Researcher: The target is tRNA-specific adenosine deaminase 2 from Pancrustacea: MDWSIYMNKSLNLAKEALKAGEVPVGCIFVDNDGNILASGRNTVNETKNATRHAEINCIDIIIEDGLLEKLSTITVVVTVEPCIMCAAMLTNIGCTKIIYGCANDRFGGCGTVLMVPGLEKLKVQGDFYGNQSMDLLKQFYKGQNPNAPKNKVKRKAIKL

The starting nanobody, numbered sequentially, is: QVQLVESGGGLVQSGDSLRLSCTASGRIFRDSNFGWYRQAPGKRRELVADISRLESTAYADSVKGRFTISRDNTKDTVYLQMNSLKPEDTAVYYCNAREYYGRPNYWGKGTQVTVSS

Predicted structure:
């Protein structure tokens, strides 16, 4: 299966997150037939909820749509390595594969900081369009947060 | 209910162009993301082009630079302009609509594209 179109769509979602003042992370859930079952972006700042990563928002869509039985067939295509929380959740829902863009140096749960228990049973591919993903993160952390006061822009540590 | 009707398929020679159309009925067009999938005989269905409700586009590597997806919200129609067609582009092309972040998919019945060498 050609995963490039799904990663490009996830990158477009990450760009939307950047414009909305969010950490630029986008995510697509894809079934074994190539159908898009969920797509989402980071919404931590707009919801004021630290758990609202792109992956978690995709899981919520699956639950709301009544697609729980399909969780075991999902490949996750996400622009940044899932954090420890998201990696644990993805392992627990039983997805078959994780494809991610750039590593998450601060909180990566797929091997960068640690490998969450059970992840070894999944196929994990990193560094897929990693430069494009990293460029978006750099744009966000140059202290240009659209939700911040204009005269108070500060460089922030990378968070996901 | 949402109905998607594809048109514009046909038999063409290698190097030719075709323009596929997908017209949506019902009230969901403006809030939907659309994709063009194709399925060749004996192969899995694959997503080749996608356009969001905000007109952000994505393409499979196999068609990038040759295919262009676009939408006309005044006609409730999504287009796939296919240039420099190759025999490997031969497939049934399906229009797909998703109302919000991949909520229930709607599918057209497909239109045949055949590219002879």
């Amino acid at each position: 299966m050609d995963w490039s179109i799904y990663m490009n769509k996830s990158l477009n979602l990450a760009k939307e997150a950047l414009k909305a003042g969010e950490v630029p992370v986008g995510c697509i859930f894809v079934d074994n037939d190539g159908n898009i079952l969920a797509s989402g972006r980071n919404t931590v700042n707009e919801t004021k909820n630290a758990t609202r990563h792109a992956e978690i928002n995709c899981i919520d869509i699956i639950i709301e749509d009544g697609l729980l039985e399909k969780l075991s067939t999902i490949t996750v295509v996400v622009t940044v390595e899932p954090c420890i929380m998201c990696a644990a959740m993805l392992t627990n829902i039983g997805c078959t594969k994780i494809i991610y863009g750039c590593a998450n140096d601060r909180f990566g749960g797929c091997g960068t900081v640690l490998m969450v228990p059970g992840l070894e049973k999944l196929k994990v591919q990193g560094d897929f369009y990693g430069n494009q993903s990293m460029d978006l993160l750099k744009q966000f952390y140059k202290g240009q947060n659209p939700n911040a006061p204009k005269n108070k822009v500060k460089r922030k540590a990378i968070k996901l | 209910q949402v109905q998607l009707v594809e048109s514009g398929g046909g038999l063409v020679q290698s190097g030719d162009s075709l323009r596929l159309s997908c017209t949506a009925s019902g009230r969901i067009f403006r809030d939907s993301n659309f994709g063009w999938y194709r399925q060749a005989p004996g192969k899995r269905r694959e997503l080749v082009a996608d356009i969001s409700r905000l007109e952000s586009t994505a393409y499979a590597d196999s068609v990038k630079g040759r295919f262009t997806i676009s939408r006309d919200n005044t006609k409730d129609t999504v287009y796939l302009q296919m240039n420099s067609l190759k025999p490997e582009d031969t497939a049934v092309y399906y229009c797909n609509a998703r109302e919000y972040y991949g909520r229930p998919n709607y599918w057209g019945k497909g239109t045949q594209v055949t590219v002879s060498s």

Modeller: Every structure and change in binding here is computed, not measured.

Researcher: In CDR3, the binder's R103 forms salt bridges with the target's E64 and D65. What does R103→K do?

Modeller: Predicted affinity holds level, so arginine stays. Lysine keeps the charge but finds no lasting partner, which suggests those bridges are worth little.

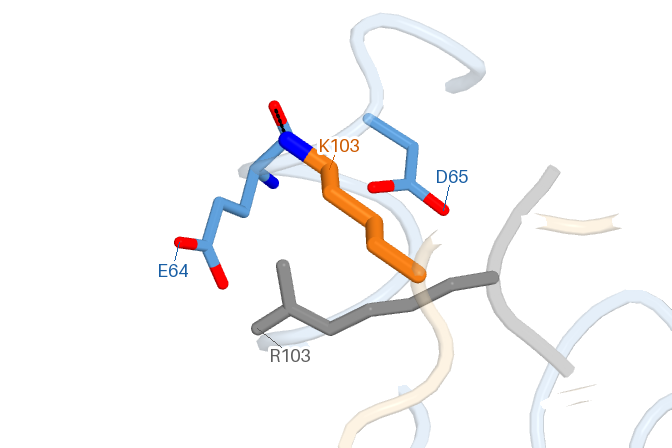
R103→K near target E64 and D65, with the old side chain gray, the new one orange and target residues blue. In every panel, a dashed line is a polar contact in that particular model; a bond that most other predictions lack is treated as absent in the text.

Researcher: Binder Y101 lies against target S39, G40 and I61, with a backbone hydrogen bond to S39. What about Y101→P?

Modeller: The prediction hardly moves, and tyrosine stays. Proline, which has no backbone NH, keeps only the I61 contact. Elsewhere, some contacts go while binder Y59, A60 and D61 gain others with target N8, I5 and S4, perhaps compensating.

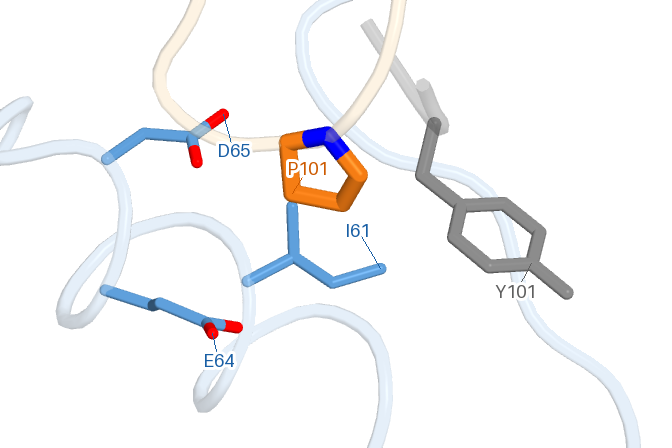
Y101→P near target I61, E64 and D65, with the old binder overlaid on the new pose.

Researcher: A58, in the binder's CDR2, rests against N8 and K9 on a target helix. How does A58→E fare?

Modeller: It brings a large predicted loss, and the mutant has no reliable placement. Glutamate might pair with K9, but there is probably too little room for it.

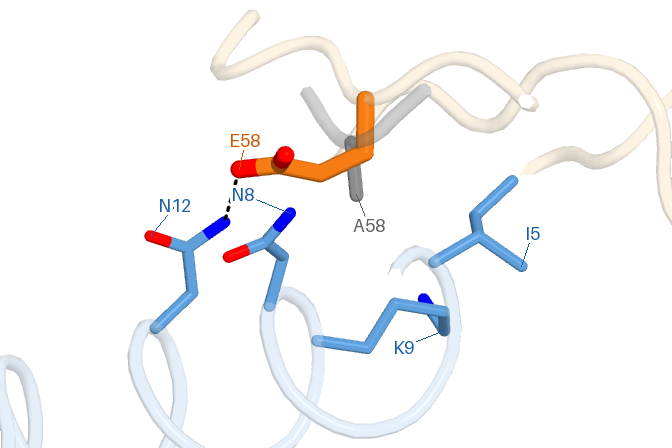
A58→E beside target I5, N8, K9 and N12.

Researcher: And A58→T, at that same contact with N8 and K9?

Modeller: Predicted affinity decreases sharply, again with an uncertain pose, so alanine stays. Even a short, neutral, branched side chain is poorly tolerated, pointing to a tight fit against the helix.

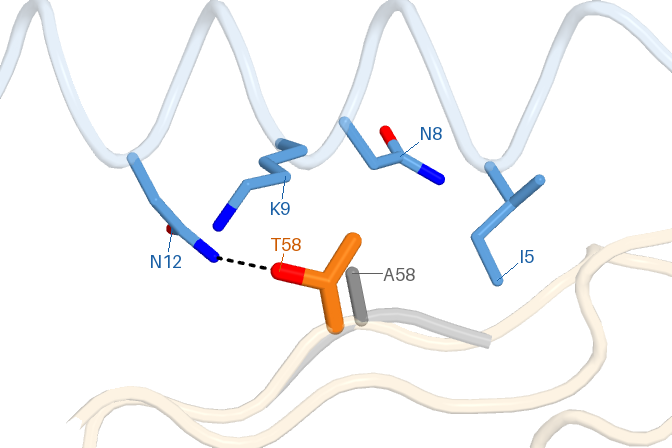
A58→T beside target I5, N8, K9 and N12.

Researcher: Binder G102, in CDR3, grazes target I36 through S39, and D65. What happens with G102→F?

Modeller: That mutant is far less likely to bind, by the model, and is dropped. Its pose is unresolved. The ring may crowd the target's strand, or the loop may need a backbone shape that favors glycine.

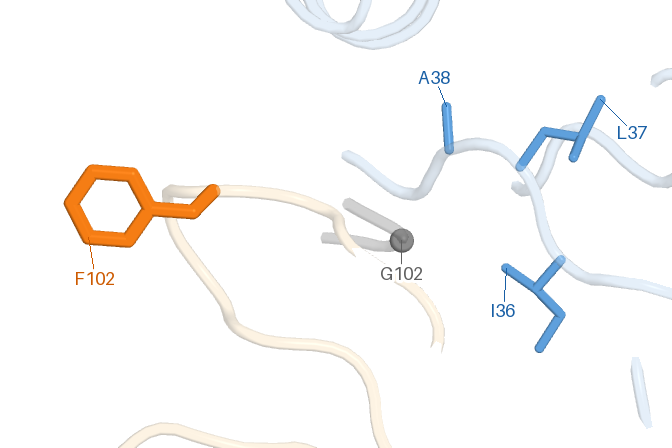
G102→F overlaid on the earlier pose, near target I36, L37 and A38.

Researcher: The binder's S56, in CDR2, sits against target N12. What of S56→R?

Modeller: A steep predicted loss leaves serine in place. No dependable complex emerges, but arginine could be too bulky, or repelled by the target's nearby K15 and K19.

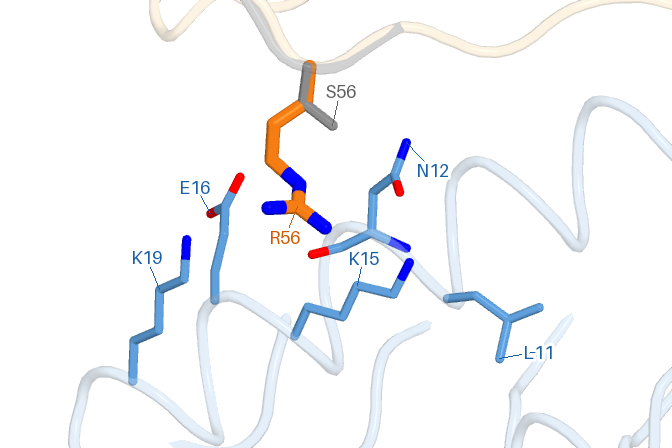
S56→R overlaid on the earlier pose, near target L11, N12, K15, E16 and K19.

Researcher: Back at binder R103, with its bridges to E64 and D65, what does R103→Q give?

Modeller: A predicted gain, and this mutant becomes the working design. Glutamine nestles against target D65 and L67, while the binder's R44 loses its salt bridge to target D33. Since lysine makes no difference, a neutral side chain that fits closely seems more useful here than positive charge.

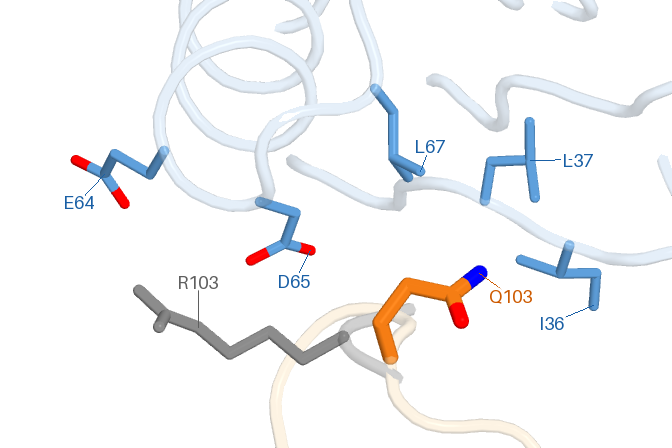
R103→Q among target I36, L37, E64, D65 and L67.

Researcher: N33, in the binder's CDR1, has no persistent contact with the target. What about N33→D?

Modeller: Predicted affinity increases greatly, and the edit joins Q103 in the working design. Aspartate forms a salt bridge with target K9, and binder R53 gains one with target E16. K9 already pairs with binder D50 but also lies near the positive R98, so a second acid plausibly balances that cluster.

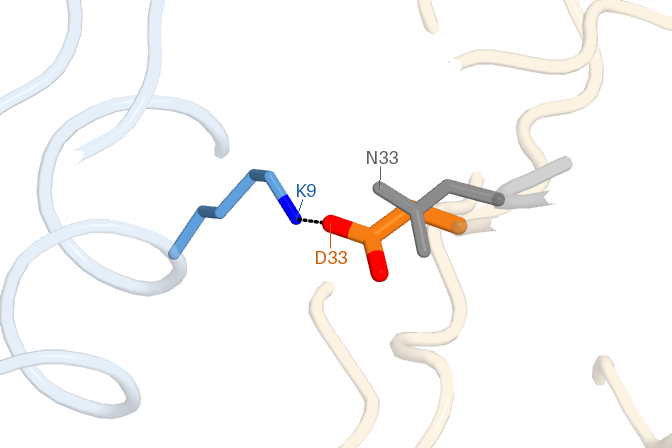
N33→D beside target K9.

Researcher: What if binder S56, resting on N12, loses its side chain through S56→G?

Modeller: The model rates it much like the working design, so serine stays. Glycine only brushes N12. Serine's contact apparently adds little, and this position seems to tolerate shrinking better than a long, positive side chain.

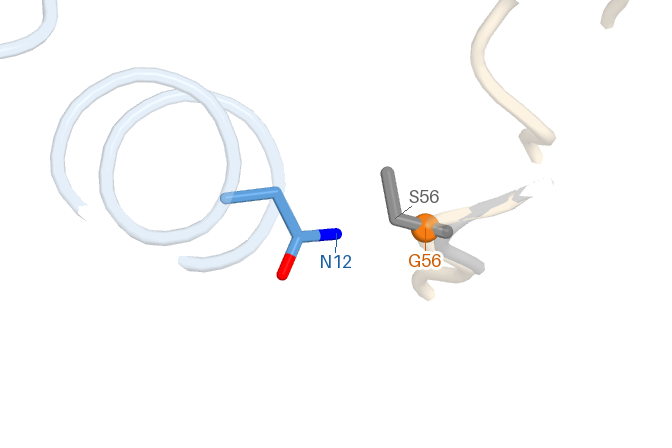
S56→G beside target N12.

Researcher: Binder D33 now pairs with target K9. How does D33→V compare?

Modeller: The predicted loss is large, and aspartate is kept. The model cannot place this mutant with confidence. Valine cannot pair with lysine, and asparagine also ranks far below aspartate, so the negative charge probably matters.

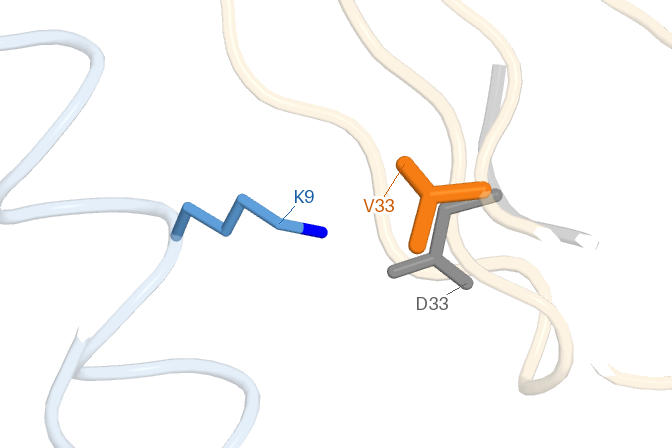
D33→V overlaid on the earlier pose, near target K9.

Researcher: Nearby in CDR1, binder D31 makes no lasting target contact. What does D31→N do?

Modeller: Predicted binding is essentially unchanged, and D31 remains. Asparagine finds no partner either. Acidity in this loop seems to count only where it reaches a target charge.

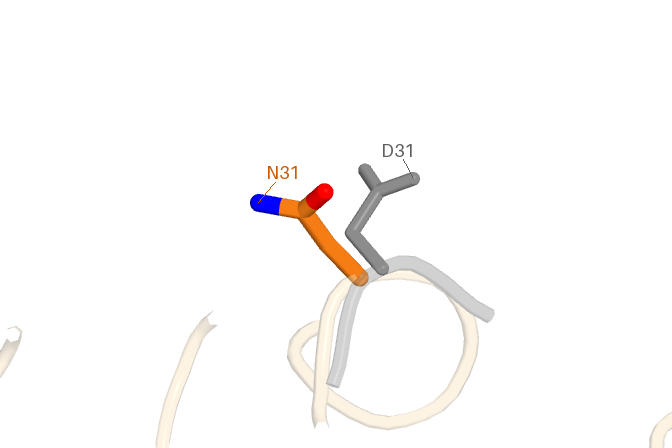
D31→N, with no target residue close enough to draw.

Researcher: L54, in the binder's CDR2, leans on target E16. And L54→V?

Modeller: There is neither a predicted gain nor a loss, so leucine stays. Valine still touches E16, suggesting that the shorter hydrophobic side chain is enough.

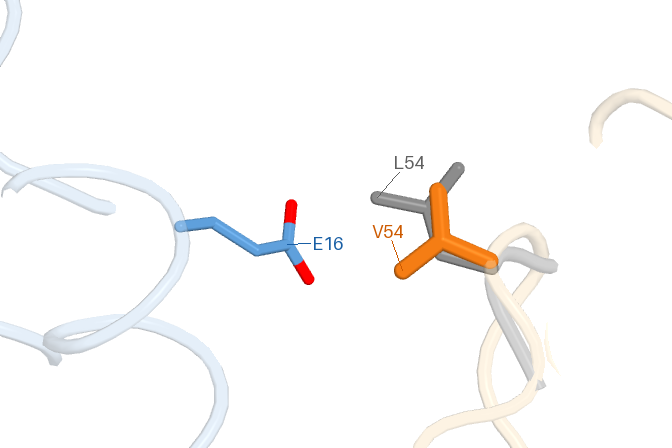
L54→V beside target E16.

Researcher: Binder Y59, also in CDR2, just skims target S4 and I5. What comes of Y59→F?

Modeller: It is about as likely to bind, by the model, and is not adopted. Phenylalanine skims the same residues, so the hydroxyl appears dispensable.

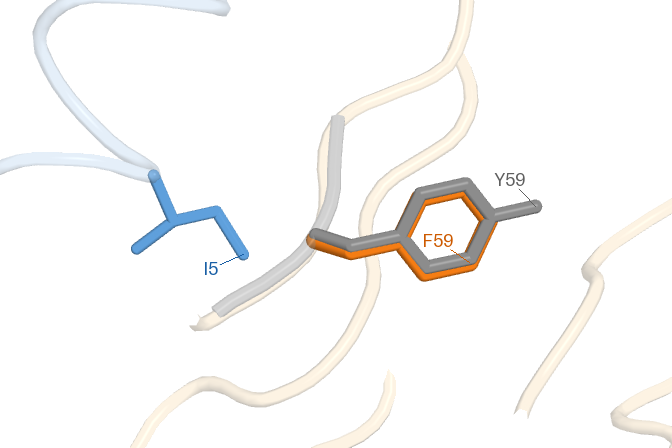
Y59→F beside target I5.

Researcher: In CDR3, binder N105 hydrogen-bonds to the backbone of target I36. What about N105→Y?

Modeller: Predicted affinity stays about the same, and asparagine is retained. Tyrosine preserves the I36 bond and also lies against target N35, hydrogen-bonding to it. The contacts don't explain why that brings no benefit.

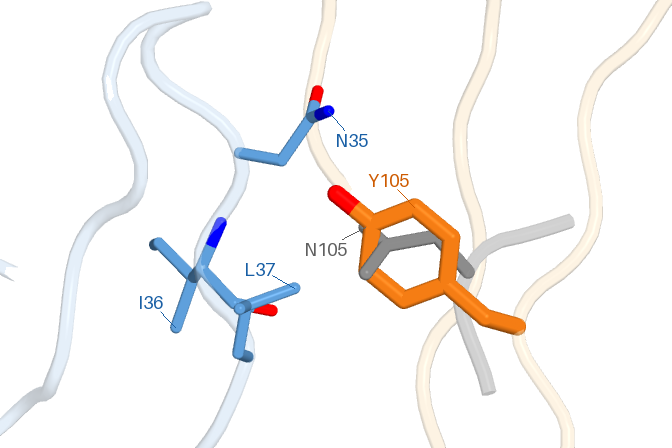
N105→Y near target N35, I36 and L37.

Researcher: Returning to binder S56 and its contact with N12, how does S56→D fare?

Modeller: The prediction is flat, and the working design keeps serine. Aspartate maintains the N12 contact but sits near the like-charged target E16, at no evident net cost. Together with glycine and arginine, this suggests that small size matters more than a particular interaction.

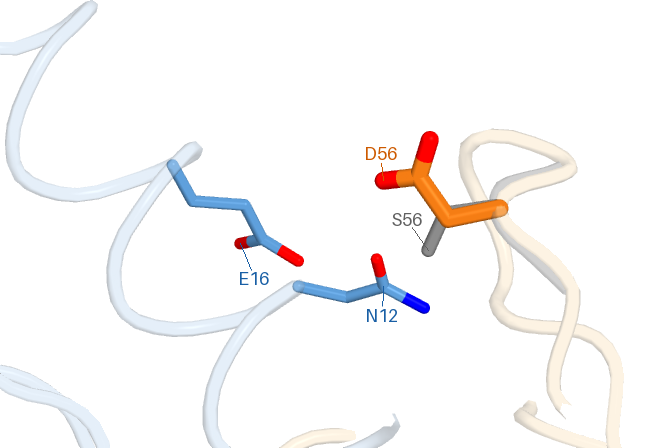
S56→D near target N12 and E16.

Researcher: Binder Y100, in CDR3, lies against target L13. What does Y100→Q do?

Modeller: It leaves predicted binding about where it is, so tyrosine stays. Glutamine holds no steady contact, implying that the ring's touch on L13 contributes little.

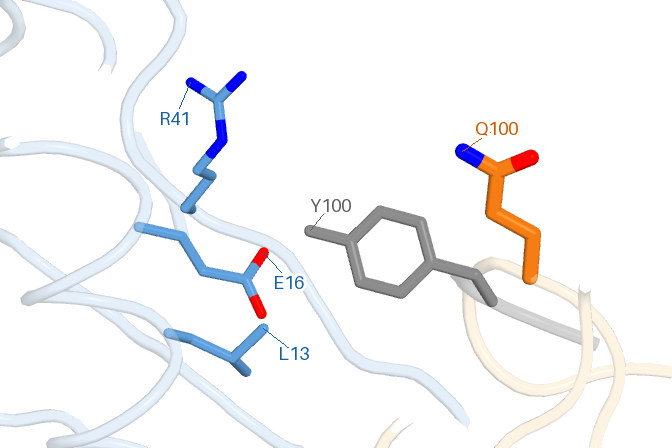
Y100→Q near target L13, E16 and R41.

Researcher: Which design comes out best overall?

Modeller: The one with N33→D + R103→Q. It has a confidently modelled interface and a large predicted gain over the start: QVQLVESGGGLVQSGDSLRLSCTASGRIFRDSDFGWYRQAPGKRRELVADISRLESTAYADSVKGRFTISRDNTKDTVYLQMNSLKPEDTAVYYCNAREYYGQPNYWGKGTQVTVSS

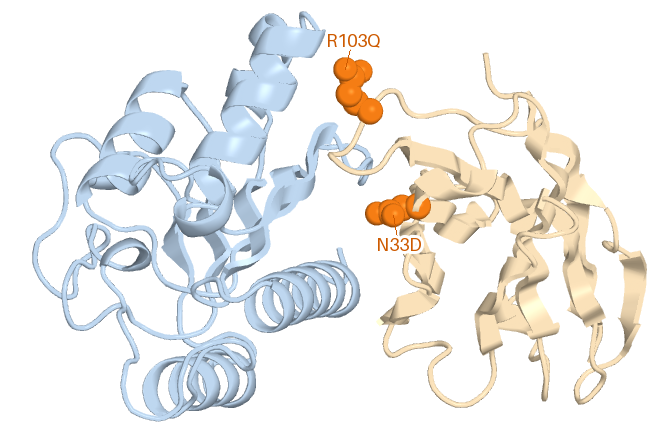
The final complex, with the target pale blue, the binder pale orange and the changed side chains as orange spheres.

Researcher: So what does this target want from a binder?

Modeller: The predictions favor acidic side chains around the target's K9, supplied by binder D33 and D50, with position 33 the best supported. Along the same helix, binder L47 covers target I5 and Y6, T57 hydrogen-bonds to N12, and R53 pairs with E16. Binder Y37, R44 and N105 hydrogen-bond to the backbone of the target loop from N32 to I36. Of these supporting positions only 105 is varied, so their importance is uncertain.

The model also favors alanine at binder position 58, glycine at 102, something small at 56, and neutral glutamine at 103 against target D65. Positions 31, 54, 59, 100, 101 and 105 tolerate the edits tried, without predicted benefit. The predictions argue against enlarging A58, putting a ring at 102 or arginine at 56, and removing the negative charge at 33.